# A helical minibinder against an ESAT-6-like protein

The binder covers a long, mostly helical face of an ESAT-6-like protein from Kutzneria. Leucine, isoleucine and methionine side chains run along this surface among charged residues, with a tryptophan and a phenylalanine near the loop at one end. All structures and binding effects described here are computed rather than measured, and may be mistaken.

Target sequence: MGTNFAEMASCAKDIENVEQEINATVNKLNGDLTPLQSSWKGQASMAFQQLQERLMEDAKKLNQALNDISTAMKTASGTYSQQEEEASHGISNISSRLGG

The binder has 75 residues and lays two helices against this face. Each mutant is compared with the parent, meaning the best design so far.

Starting design: VAMVRIIEGKMKDLEGIKKDVKKHKKEFKKLEKNADPEVKKLAKKSAKEMKDFADDIVKLIDSALKSAEKLKNSQ

Predicted starting complex, target first:
Amino acid sequence: MGTNFAEMASCAKDIENVEQEINATVNKLNGDLTPLQSSWKGQASMAFQQLQERLMEDAKKLNQALNDISTAMKTASGTYSQQEEEASHGISNISSRLGG
Amino acid sequence: VAMVRIIEGKMKDLEGIKKDVKKHKKEFKKLEKNADPEVKKLAKKSAKEMKDFADDIVKLIDSALKSAEKLKNSQ
């Protein structure tokens, strides 16, 4: 039963693209909000700031989770795909094991 | 197997983050609604930006979940 390493690599690429879009979206939000909230003082502004911080924490957790997914997929697709390909074609990378 | 388990665990984390983002979206709406009239315009702009961000993040999470689910189903 072959694992579809091409689909793993494609999924890892999709996840990396999502990570990049999240970073762009975070940067845009910070750029848009900072002037609004720095010109706005008081209890209501502080409550908005606290919720903004929680959203930023969620974005950080999201990026970490996505990075873990893309890393796992790339590691599996690169390692397993290369090892299976080398076993099929005469083991040149495995015979260079430990040396790279 | 180990990759799939990691991905499944992180997919659950993504679902949790999506729920938190949707919850925060509701909280921004409440803060906008309760803002003093003097700052209502700034509160509306801030809540709109937060809502748009939250909506974008949910879409990105759903895209990542769909891609990860497709891979999981092909295993």

## 1. I57V

I57V is predicted to weaken binding. In the binder's second helix, I57 rests against target I22. The shorter valine loses that contact and only grazes target L62, while binder V21 and A47 also lose packing. The position appears to need the reach of isoleucine, which stays.

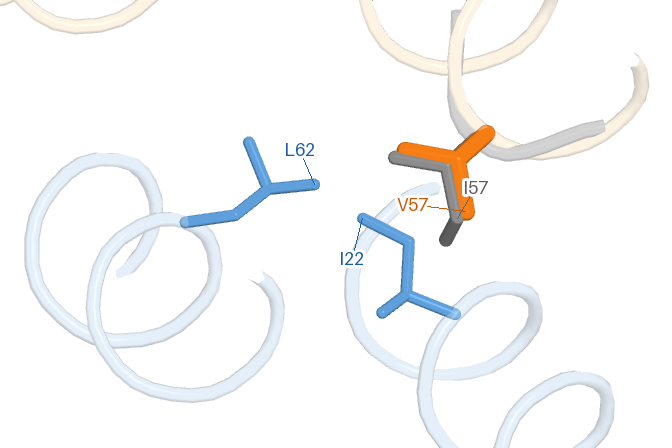
I57V near target I22 and L62, with the old side chain gray, the new one orange and target residues blue. These views use one predicted model apiece and draw its polar contacts as dashes; the text follows the consensus of the predictions, so the two can differ.

## 2. A43R

Predicted affinity is lower with A43R. Binder A43, in the second helix, nestles against target W40 and F48, whereas arginine leaves both rings and meets target A44. A long, charged side chain probably cannot settle where the methyl group fits, and alanine is retained.

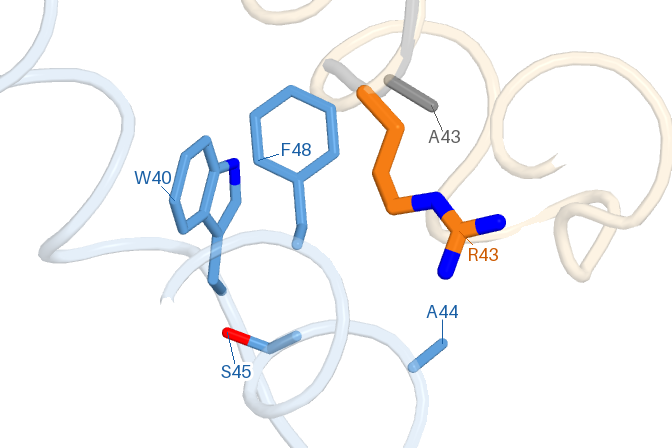
A43R with target W40, A44, S45 and F48.

## 3. E27M and S63Y

Together, E27M and S63Y leave predicted affinity about the same. In the binder's first helix, methionine keeps the contact with target L51 but gives up a salt bridge to target R54. In the second, serine only brushes target V18, while tyrosine lies against it and hydrogen-bonds to target D14. The effects could be small or could cancel. Neither mutation is kept.

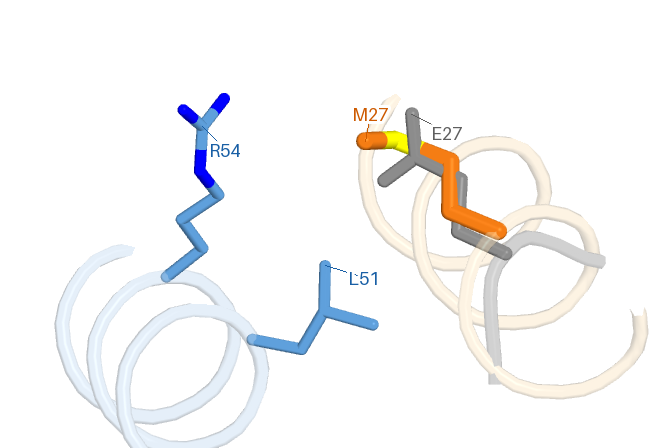
E27M beside target L51 and R54.

## 4. L42F

L42F has little effect on predicted binding. Leucine at this second-helix position already touches W40 in the target's loop, and phenylalanine extends the contact to target S39. The aromatic ring seems to offer little beyond what leucine supplies, so the parent stands.

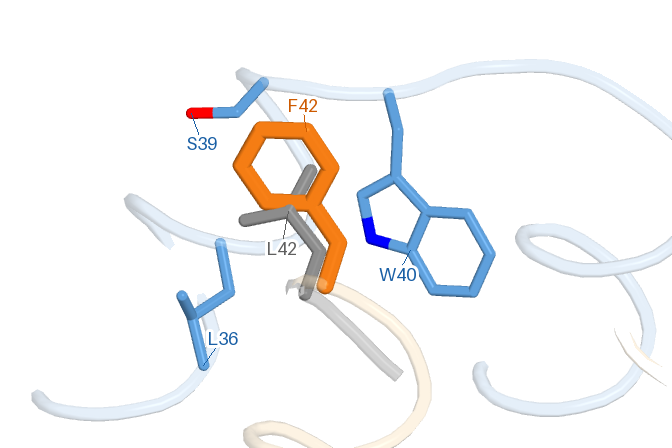
L42F with target L36, S39 and W40.

## 5. K10W

K10W is predicted to strengthen binding. Lysine in the binder's first helix lies along target A65, D68 and I69, forming a salt bridge with the aspartate. Tryptophan instead covers target I69, A72 and M73, and binder M3 and I7 lose touch with that methionine. Farther away, binder S46 gains a hydrogen bond to target W40.

Burying this nonpolar patch under a broad ring plausibly outweighs the lost charge pair. The mutant becomes the parent.

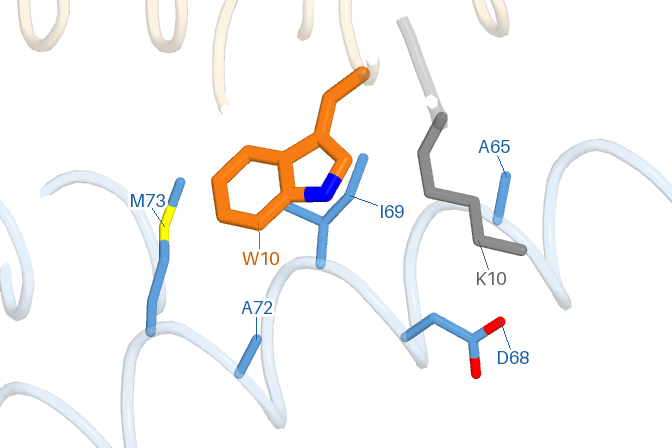
K10W among target A65, D68, I69, A72 and M73.

## 6. E27D and L71R

The pair E27D and L71R is predicted to diminish binding greatly. Aspartate still touches target L51 but loses the salt bridge to target R54. Near the end of the binder's second helix, L71 sits among target E7, M8, C11 and M73. Arginine makes a salt bridge to target E7 but abandons target C11 and M73.

Placing a charge in this largely nonpolar site is a likely cost, although no mutant isolates it. Both mutations are dropped.

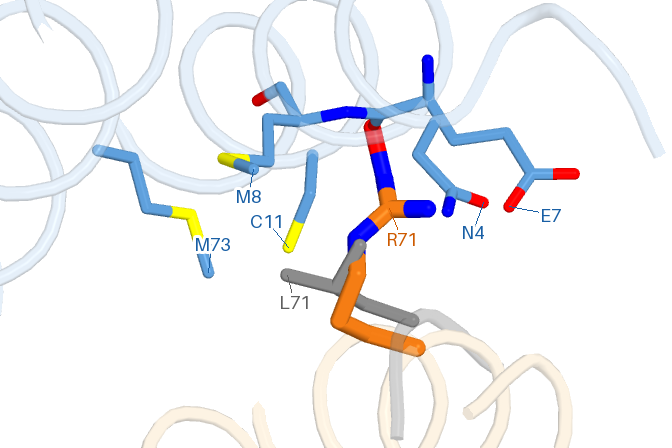
L71R with target N4, E7, M8, C11 and M73.

## 7. L14W

With L14W, predicted affinity is lower. Leucine in the binder's first helix contacts target L66 and I69, and tryptophan adds target I15 and L62. However, binder W10 loses target A72, binder L42 loses target L36, and the hydrogen bond from binder S46 disappears. The bulky ring may gain local contact at the expense of the wider fit. Leucine remains.

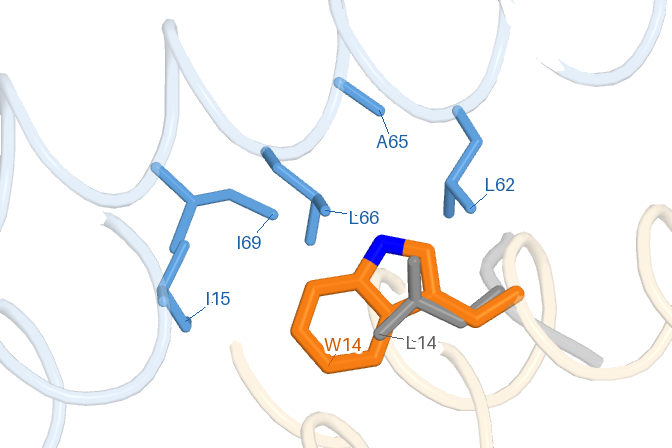
L14W among target I15, L62, A65, L66 and I69.

## 8. A68L

A68L is predicted to boost binding. Alanine in the binder's second helix scarcely reaches target C11, whereas leucine extends to target I69, which binder W10 also covers. It probably fills spare nonpolar space, enough to offset the loss of binder V39's packing and binder S46's hydrogen bond with target W40. The new parent carries K10W and A68L.

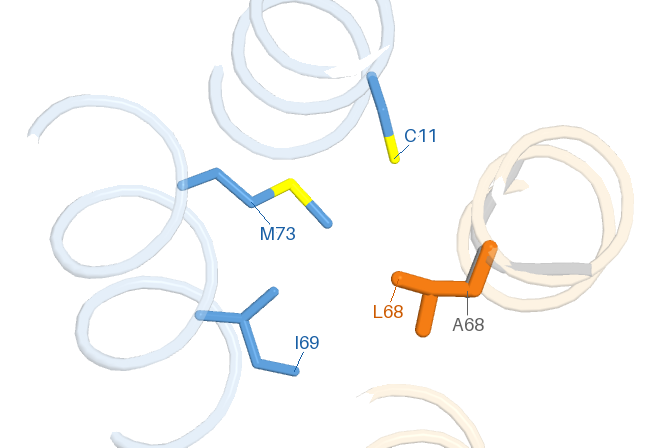
A68L near target C11, I69 and M73.

## 9. L31E

Predicted affinity hardly moves with L31E. Leucine, late in the binder's first helix, meets target A47, F48 and L51. Glutamate keeps the latter two, and binder A43 gains contact with target F48. The glutamate's methylene groups may stand in for part of the leucine. The mutation is not adopted.

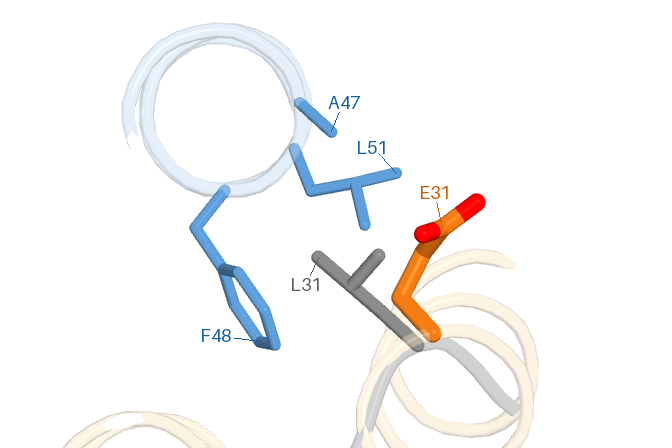
L31E beside target A47, F48 and L51.

## 10. D20Q

D20Q is predicted to leave binding much as it is. In the first helix, binder D20 lies close to the like-charged target D58 but also forms a salt bridge with target K61. Glutamine only skims target D58. Removing a repulsion and an attraction together may be an even trade, and the parent is unchanged.

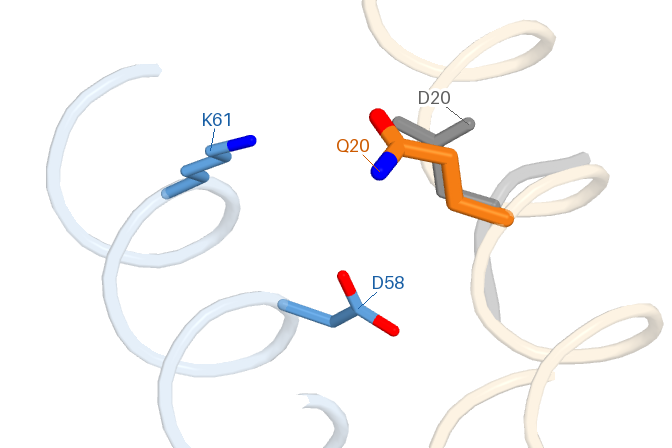
D20Q with target D58 and K61.

## 11. S74K

S74K makes no clear difference to predicted affinity. Serine near the binder's C terminus hydrogen-bonds to target E7. Lysine lies against that glutamate without forming a salt bridge, which may be why the opposite charge brings no benefit. Serine stays.

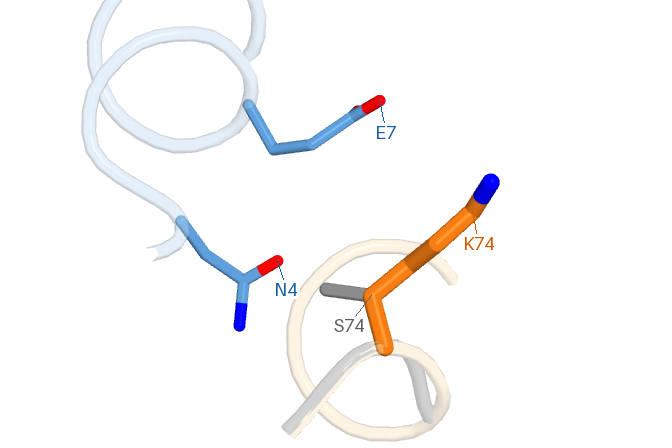
S74K near target N4 and E7.

## 12. I61R

I61R is predicted to weaken binding. Both side chains at this second-helix position contact target L62. Some packing is gained elsewhere, but binder I17 and D20 lose their interactions with target K61, and binder S67 loses packing against target D14. A charged group beside leucine is probably costly to strip of water and may unsettle its neighbours. Isoleucine is retained.

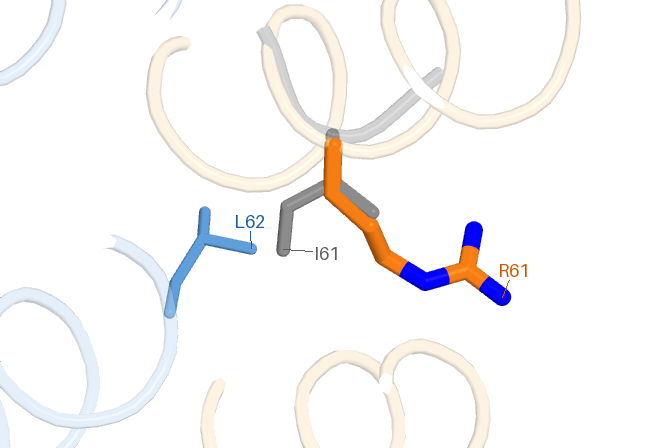
I61R beside target L62.

## 13. D20N

Predicted affinity is about level with the parent's after D20N. Like glutamine, asparagine removes both the repulsion from target D58 and the salt bridge to target K61. This second neutral amide supports the idea that the two effects roughly balance. It is not carried forward.

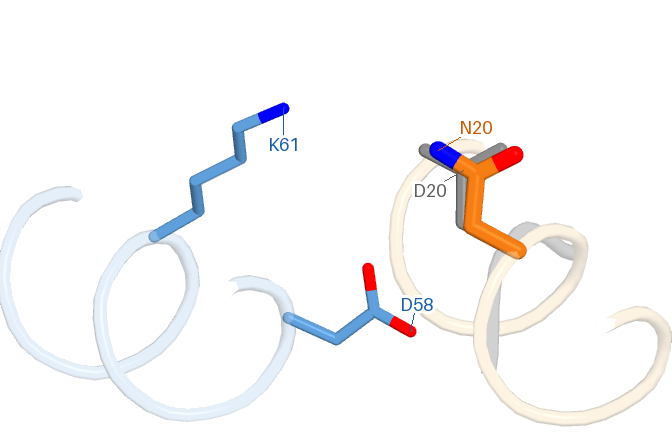
D20N with target D58 and K61.

## 14. S74Q

S74Q leaves predicted binding essentially unchanged. Glutamine replaces the hydrogen bond to target E7 with simple packing, as lysine does, and binder V39 regains target W40. This end of the binder seems tolerant of different polar side chains. The parent keeps serine.

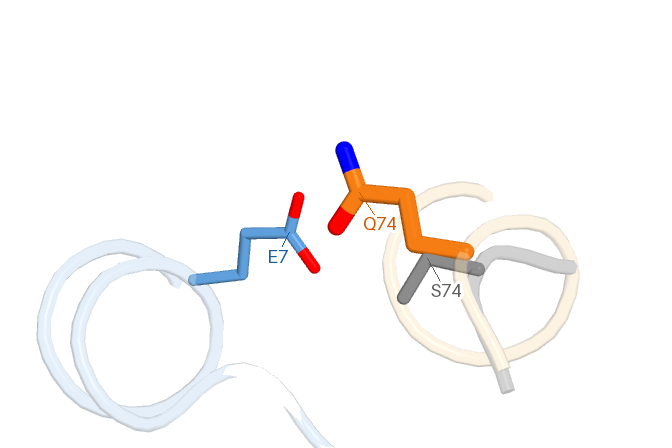
S74Q beside target E7.

## 15. F28A and E49I

Predicted affinity is higher when F28A and E49I are combined. Binder F28, in the first helix, contacts target F48, L51, Q52 and L55, while alanine hardly reaches target L51. Binder H24 and M50 now meet that leucine, and binder A43 meets target F48, so removing the ring may let the helices settle differently.

In the second helix, isoleucine preserves glutamate's packing against target D32 and L33 without placing a negative charge beside the aspartate. Relief of repulsion, repacking or both could explain the gain, since neither mutation is tested alone. Both enter the parent.

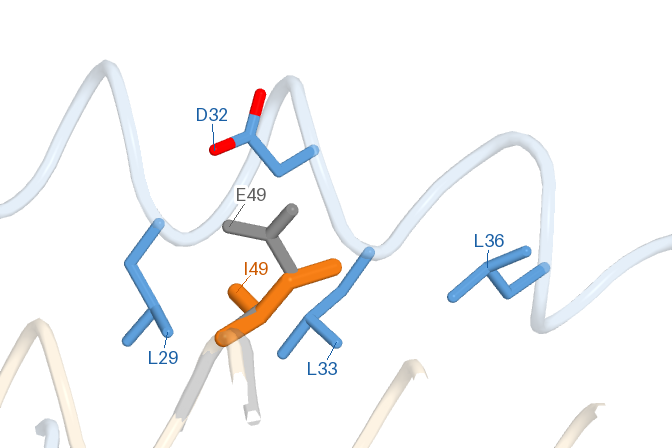
E49I with target L29, D32, L33 and L36.

## 16. E27M

On its own, E27M has little effect on predicted affinity. Methionine again holds target L51 and forfeits the salt bridge to target R54, with some contacts shifting around the target's loop. That salt bridge appears dispensable when methionine takes the position. The mutation is not kept.

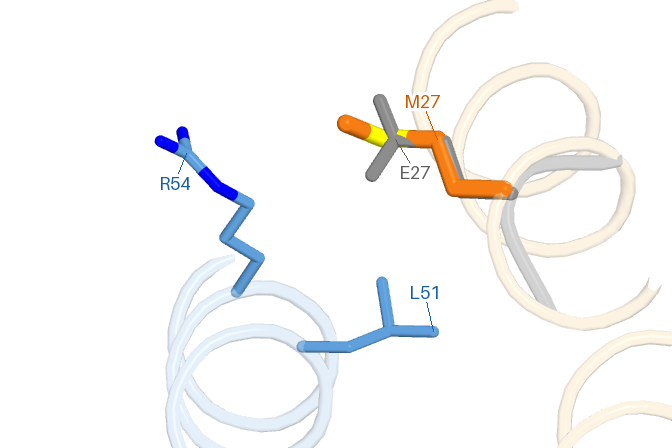
E27M near target L51 and R54.

## The resulting design

The best design carries K10W, F28A, E49I and A68L. Its predicted affinity is far higher than the starting design's, and its interface is modelled with confidence.

Final sequence: VAMVRIIEGWMKDLEGIKKDVKKHKKEAKKLEKNADPEVKKLAKKSAKIMKDFADDIVKLIDSALKSLEKLKNSQ

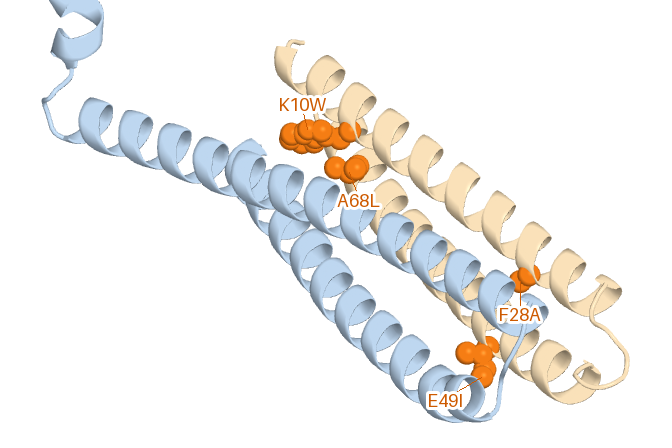
The whole final complex, with the target pale blue, the binder pale orange and side chains that differ from the start as orange spheres.

## What this target wants from a binder

The predictions favor nonpolar side chains sized to their sites. Around target I69 and M73, they prefer tryptophan at binder position 10 and leucine at 14, 68 and probably 71. Along the middle, they favor isoleucine at binder positions 57 and 61, alongside the untested packing of binder M50, F53 and L60. Toward the target's loop, they favor a small residue at binder position 43, and binder A28 together with I49.

Binder positions 20, 27, 31, 42 and 74 accept some substitution with little predicted effect. The changes to avoid are shortening binder I57, enlarging binder L14 to tryptophan, and putting arginine against nonpolar surface at binder positions 43, 61 and probably 71.